The target is a barstar (barnase inhibitor) domain-containing protein from Actinomycetes, possibly just one domain of it.

Target sequence: MLSRGMFERGSTESLGEMLRTGTPHRLDGSTVTTSAEAMTAIAKALSFPDRFGHNLDALYDCLTDLSWLPAGEHVLVWSEPSVLRGADRPAYEAIRTVLAEAVTDDTPEEAFLSVLLLTD

Starting minibinder: SEIINLKGYSESQLIFFVDFAQAYKAAGGDEKVVKKYREKVKKSGDKELLELFEKIVEYLKAN

Predicted structure:
């Protein structure tokens, strides 16, 4: 049974399960301080197509599509998300909301998103 | 089938294992990726970290 919709799992137990069942895509948050940087980093981590419009609606559409990725679970692993939260809290909350909405999308797609935030 | 216990490792060590798993799966399970990351762990001199690394390799090969 595939695990769907993991979000805000900052524990070592979540990492163990992710290594077994999913394909991780790490977003290095240590240098991400703005909305634009975060959208670029997400797009790079998940190999978004060039048509990605760099706005929240376009982000949601790509996160719920993923047709360019192999079938199975794709886990966005965001390390040091507190960097963006500290630098631009409104941007962090907006992107976090889109991520949370995207993982609850109930499509029967072959590739699907899970999100793991590495927090202390 | 053995549970990997990740408790007690730093976030930077966990990130290392995430990066390894990502590279391994992206390369289609190429053993060269395993050898590259094994050398990095050996340079750290941490025997417990090396043991954990080898367990993760077994998990990835089984899946």

The target's site combines a helix (including L15, G16, E17, L19 and R20), strand residues (including P24, H25, R26, V77 and L118) and loops carrying R9, E80 and D120. Every structure here is computed, as is every verdict on whether binding rises, falls or holds; nothing is measured. Each round mutates the best design so far and is compared with it.

Problem 1. What is the expected affinity change for the D19Q variant?

Solution. A decrease. D19, on the binder's first helix, rests against target R26 and forms a salt bridge with it. The variant cannot be placed reliably, so its contacts are unknown, but neutral glutamine presumably forfeits that charge pairing. D19 stays.

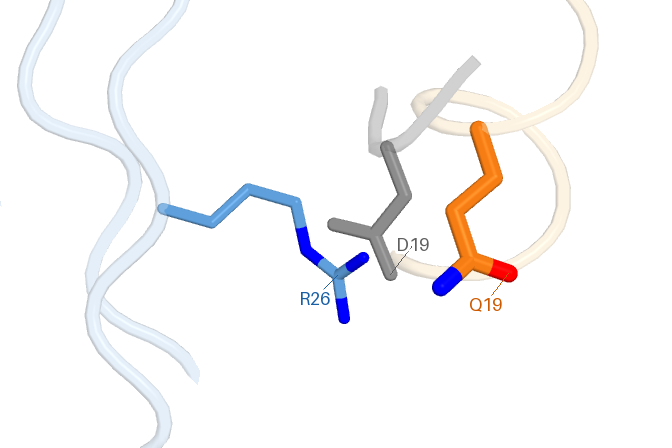
D19Q beside target R26, with the old side chain gray, the new one orange and target residues blue. These views use one predicted model apiece and draw its polar contacts as dashes; a bond that most other predictions lack is treated as absent in the text.

Problem 2. Would E11L with A26Q hurt how this binder sticks to the target?

Solution. No, the pair is predicted to help greatly. On the first helix, E11 holds a negative charge near target D120, whereas leucine nestles against target E80, L118 and D120. Binder A26 has no steady contact, and glutamine there only grazes target H25. Trading repulsion for packing is the likelier explanation, though this round cannot separate the mutations. Both are carried forward.

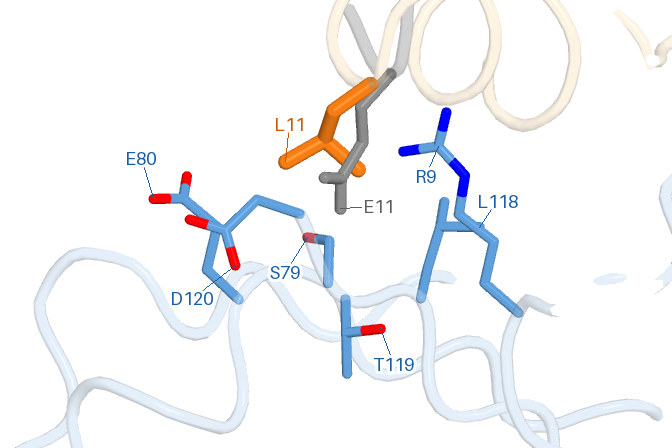
E11L among target R9, E80, L118 and D120.

Problem 3. Does K7S strengthen or weaken the complex with the target?

Solution. Neither, as modelled. Lysine and serine alike merely brush target T12 from a binder loop, so little seems to depend on this side chain. K7 stays.

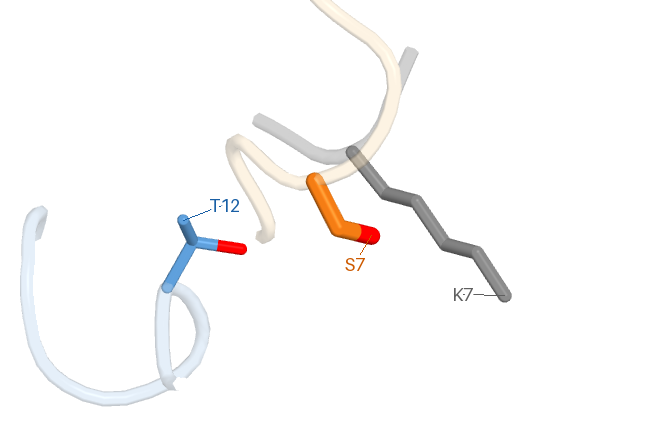
K7S near target T12.

Problem 4. Is S1M with K25S likely to be harmful to binding?

Solution. Yes, harm is predicted. Binder K25 reaches from the first helix to hydrogen-bond with the backbone of target L19, R20 and G22. Such exposed carbonyls at a helix end suit a positive charge, and short serine only skims target T23. Methionine at the binder's tip gains contact with target R20, and the pose shifts. The lost bonds probably outweigh that gain; neither mutation is kept.

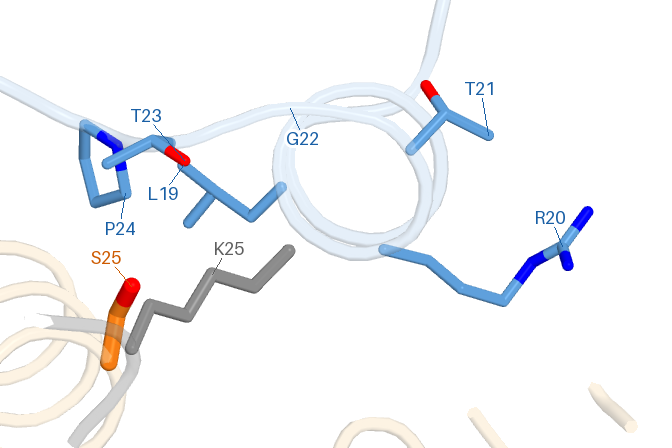
K25S beside target L19 through P24.

Problem 5. What affinity change is expected from Q22F with N63Q?

Solution. A large decrease. Q22, on the first helix, lies against target P24 and H25 and hydrogen-bonds to the backbone of R26, a bond phenylalanine cannot make. The binder's terminal N63 hardly meets target R20. Suspicion therefore falls on Q22F, although the variant has no trustworthy pose to inspect. Both are dropped.

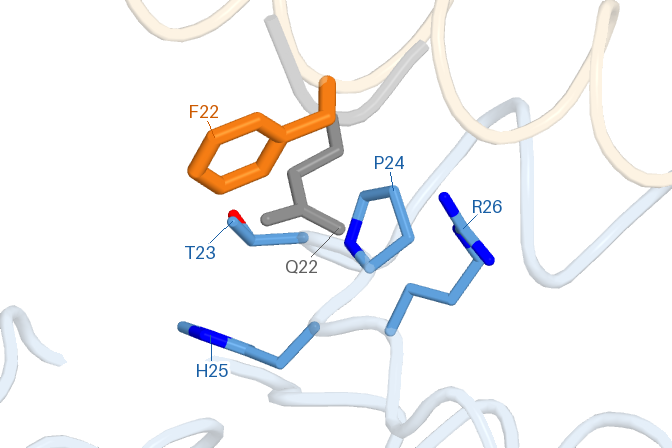
Q22F beside target T23, P24, H25 and R26.

Problem 6. Would L11E with Y59K hurt the binder's hold on the target?

Solution. Yes, it is predicted to hurt. L11E surrenders leucine's packing and returns a negative charge to target D120's vicinity. On the third helix, Y59 lies on target G16 and R20 and hydrogen-bonds to E17; lysine instead forms salt bridges with target E13 and E17. The binder shifts, exchanging contacts elsewhere. The new bridges apparently cannot cover the losses, and both mutations are discarded.

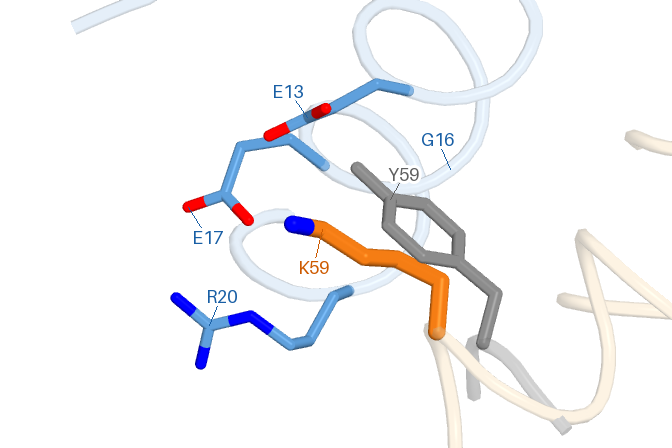
Y59K with target E13, G16, E17 and R20.

Problem 7. Do I15K and Q22F together strengthen or weaken the complex?

Solution. They weaken it sharply in the prediction. Binder I15, on the first helix, sits against target R26 and S79, so lysine could bring two positive charges together. Q22F again removes a hydrogen-bonding amide. With no dependable pose, both explanations remain inferences. Neither mutation is kept.

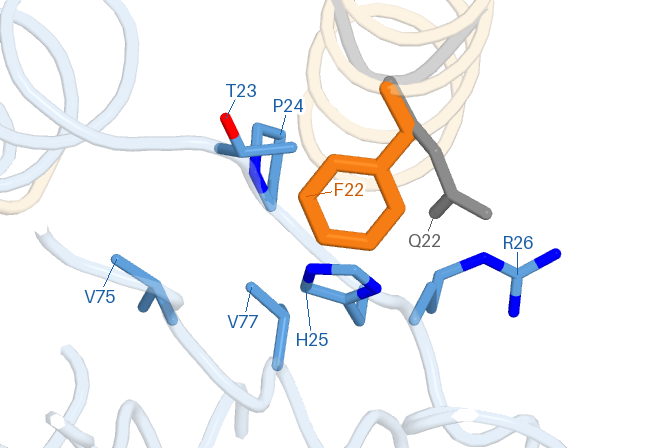
Q22F, with the variant laid onto the earlier design's pose, near target P24, H25, R26 and V77.

Problem 8. Is K7Q with Y9D likely to harm binding?

Solution. Yes, it is expected to. In the binder's opening loop, Y9 makes a backbone hydrogen bond to target R9; aspartate bonds to target T12 instead. Q7 loses lysine's faint touch on T12. Since position 7 tolerates serine, the loop's changed attachment at position 9 is the more plausible cause. Both are set aside.

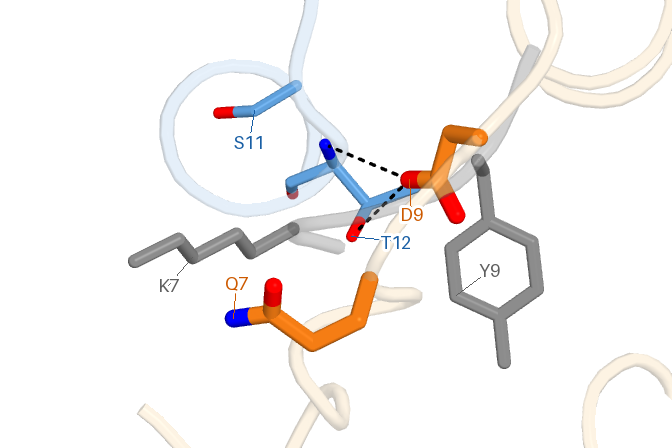
Y9D and K7Q near target S11 and T12.

Problem 9. What is the expected affinity change for K25W with L60Q?

Solution. A large decrease. Tryptophan keeps a hydrogen bond to the backbone of target L19 and contact with T23, but lacks lysine's charge and its bonds to R20 and G22. On the third helix, L60Q loses light contact with target L19 and R20, and may also disturb the binder's own packing. Either could contribute; neither is kept.

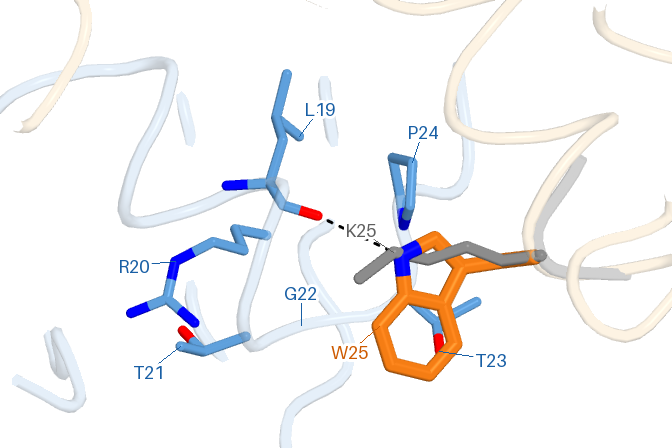
K25W beside target L19 through P24.

Problem 10. Would I3S with I56F hurt how the binder sticks?

Solution. No, the prediction is that it helps. I56, on the third helix, has no lasting target contact, while the larger phenylalanine reaches target L19. Binder V18 also gains contact with L19, and Y59 engages target E17 more fully. I3S gives up a loop contact with target E13. Better burial of hydrophobic L19 is a reasonable explanation, though neither mutation is tested alone. Both are carried forward.

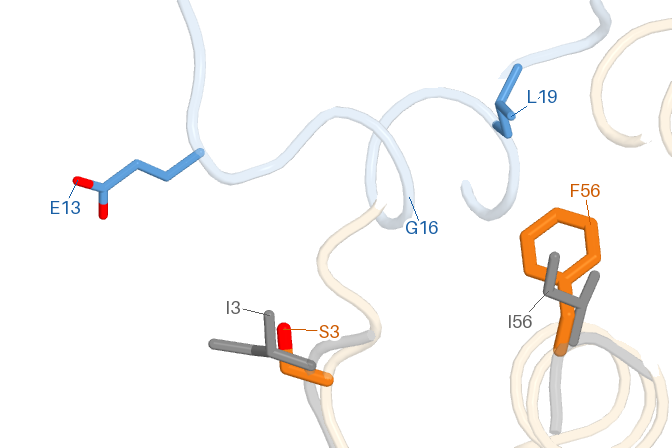
I56F and I3S with target E13, G16 and L19.

Problem 11. Does D19P strengthen or weaken the complex?

Solution. It greatly weakens the modelled complex. The salt bridge and packing with target R26 vanish, and other contacts rearrange, with binder L6 leaving target L15 and binder Y9 releasing target R9. Like glutamine, proline lacks the negative charge; it also tends to distort helices, which may explain the larger penalty. D19 stays.

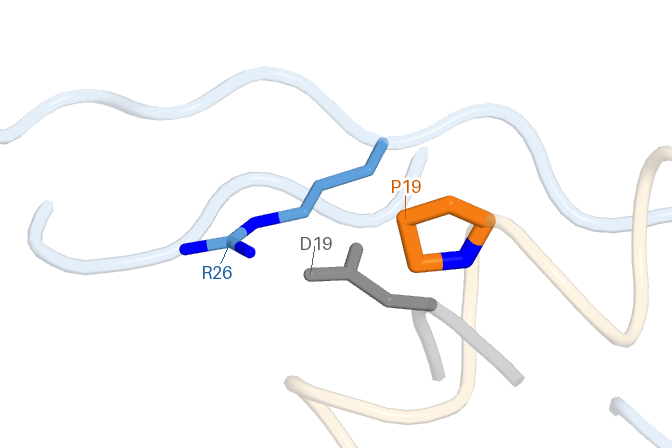
D19P beside target R26.

Problem 12. Is F17L likely to be harmful to binding?

Solution. No, it is predicted to be beneficial. Neither side chain at this first-helix position steadily touches the target, so direct contacts do not explain the result. Elsewhere, binder L11 gains target T119, and binder Y59 trades packing on target E17 for a hydrogen bond to G16's backbone. Perhaps the binder settles differently. F17L joins the best design so far.

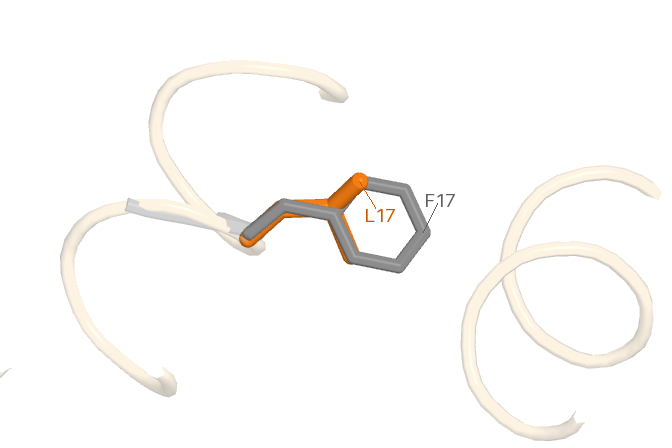
F17L, with no target residue close enough to draw.

Problem 13. What affinity change is expected for L11H?

Solution. None to speak of. Histidine fits against the same target residues as leucine: E80, L118, T119 and D120. This suggests that the position needs bulk without negative charge, rather than leucine specifically. L11 stays.

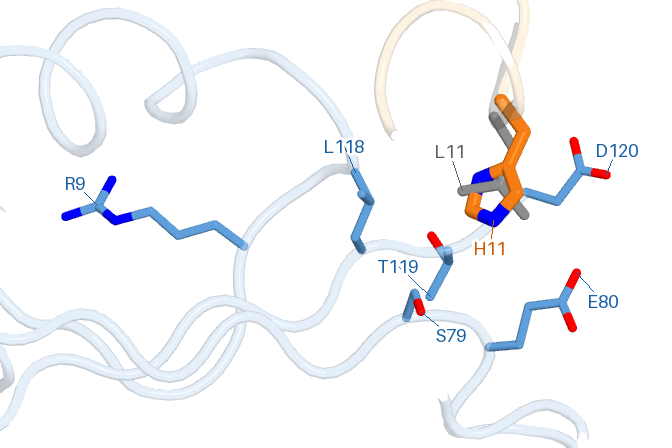
L11H among target E80, L118, T119 and D120.

Problem 14. Would V41A with E58A hurt the binder's grip?

Solution. No, no real effect is predicted. These positions, on the second and third helices respectively, make no steady target contact before or after, which probably explains the tolerance. Neither alanine is adopted.

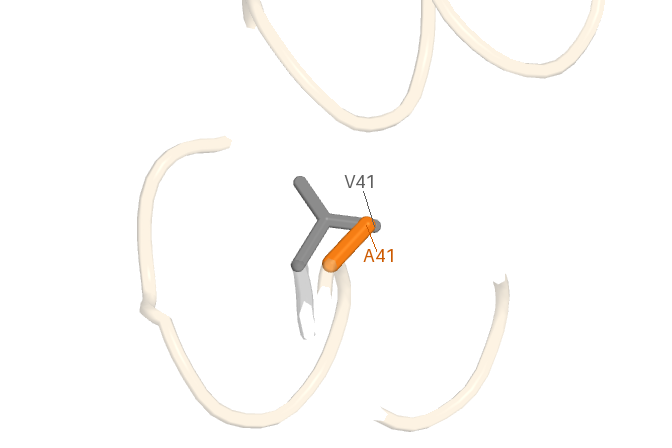
V41A, with no target residue close enough to draw.

Problem 15. Do L6P and A21S strengthen or weaken the complex?

Solution. They are predicted to weaken it severely. Binder loop residue L6 covers target L15, whereas proline only grazes T12. On the first helix, A21 contacts target P24, while serine places its polar group near hydrophobic target L19. Binder Y59 also loses its bonds to the target backbone. Poorer nonpolar packing at either position could be responsible, and both mutations are dropped.

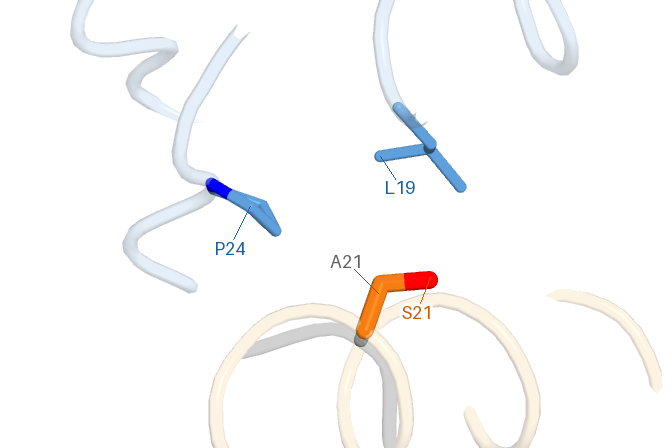
A21S near target L19 and P24.

Problem 16. Is E2L with Y59F likely to harm binding?

Solution. No, it is expected to be neutral. Phenylalanine loses tyrosine's hydrogen bonds to target G16 and E17 yet still lies on G16 and R20. The ring therefore seems more important than the hydroxyl, perhaps because glycine leaves a flat surface to cover. E2L adds only a glancing loop contact with target R20. Neither is kept.

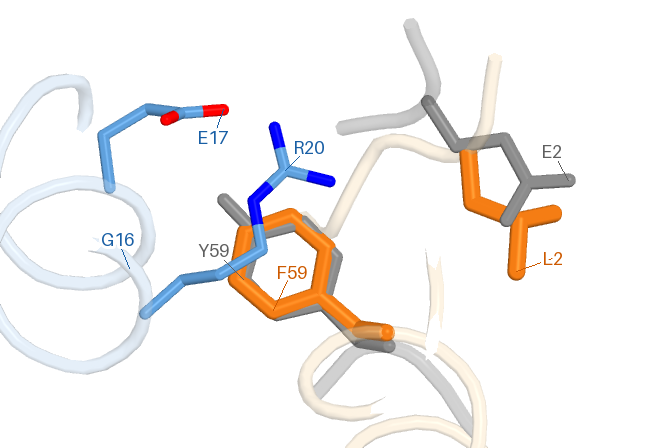
Y59F and E2L with target G16, E17 and R20.

Problem 17. What is the expected affinity change for Q22F with Y59Q?

Solution. A large decrease. F22 retains contact with target P24 but loses H25 and the bond to R26's backbone. Q59, lacking a ring, scarcely reaches target R20. Binder L11, L14 and D19 also lose contacts. Two anchors appear to loosen together, though their shares are unclear. Both mutations are discarded.

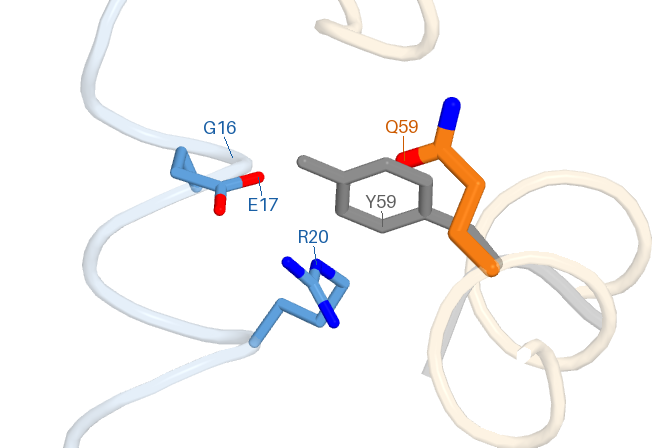
Y59Q with target G16, E17 and R20.

Problem 18. Would Q22Y hurt how this binder sticks to the target?

Solution. Yes, it is predicted to hurt. Tyrosine touches target P24 but, like phenylalanine, loses H25 and the backbone bond to R26. As a lone mutation, it supports the inference that glutamine's well-placed amide matters more here than aromatic bulk. Q22 stays.

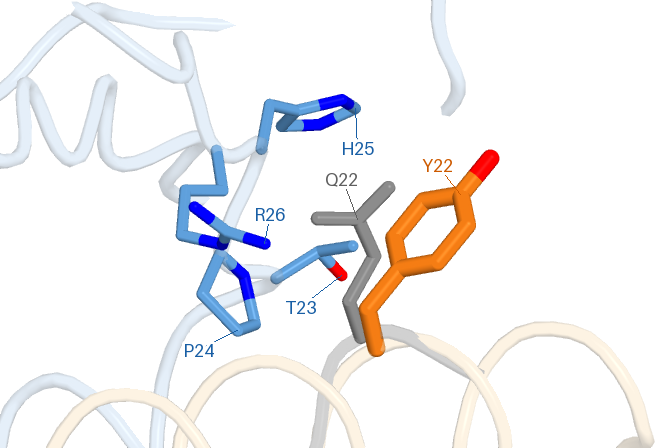
Q22Y beside target T23, P24, H25 and R26.

The best design overall comes from round 12 and carries I3S, E11L, F17L, A26Q and I56F. It ranks far above the start, with a confidently predicted interface.

Final sequence: SESINLKGYSLSQLIFLVDFAQAYKQAGGDEKVVKKYREKVKKSGDKELLELFEKFVEYLKAN

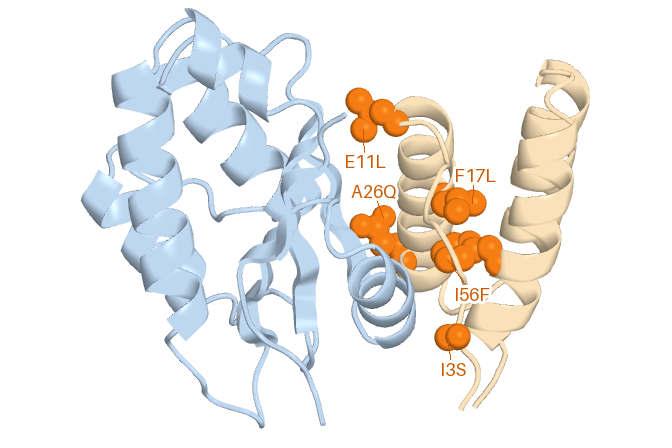
The whole final complex, with the target pale blue, the binder pale orange and side chains that differ from the start as orange spheres.

The predictions favor a nonpolar center: binder L6 and L14 on target L15, binder V18 and F56 on target L19, and binder I15 against target R26 and S79. Position 11 suits an uncharged, space-filling residue such as leucine or histidine, and position 59 an aromatic ring over target G16 and R20.

Around that center, they favor three polar anchors on the binder: acidic D19 paired with target R26, the amide of Q22 bonded to that arginine's backbone, and long, positive K25 at the end of the target helix. They disfavor negative charge near target D120, aromatic rings at position 22 and proline at position 19. Paired mutations also caution against disturbing binder L6, Y9, I15, A21 or L60, although those effects are not isolated.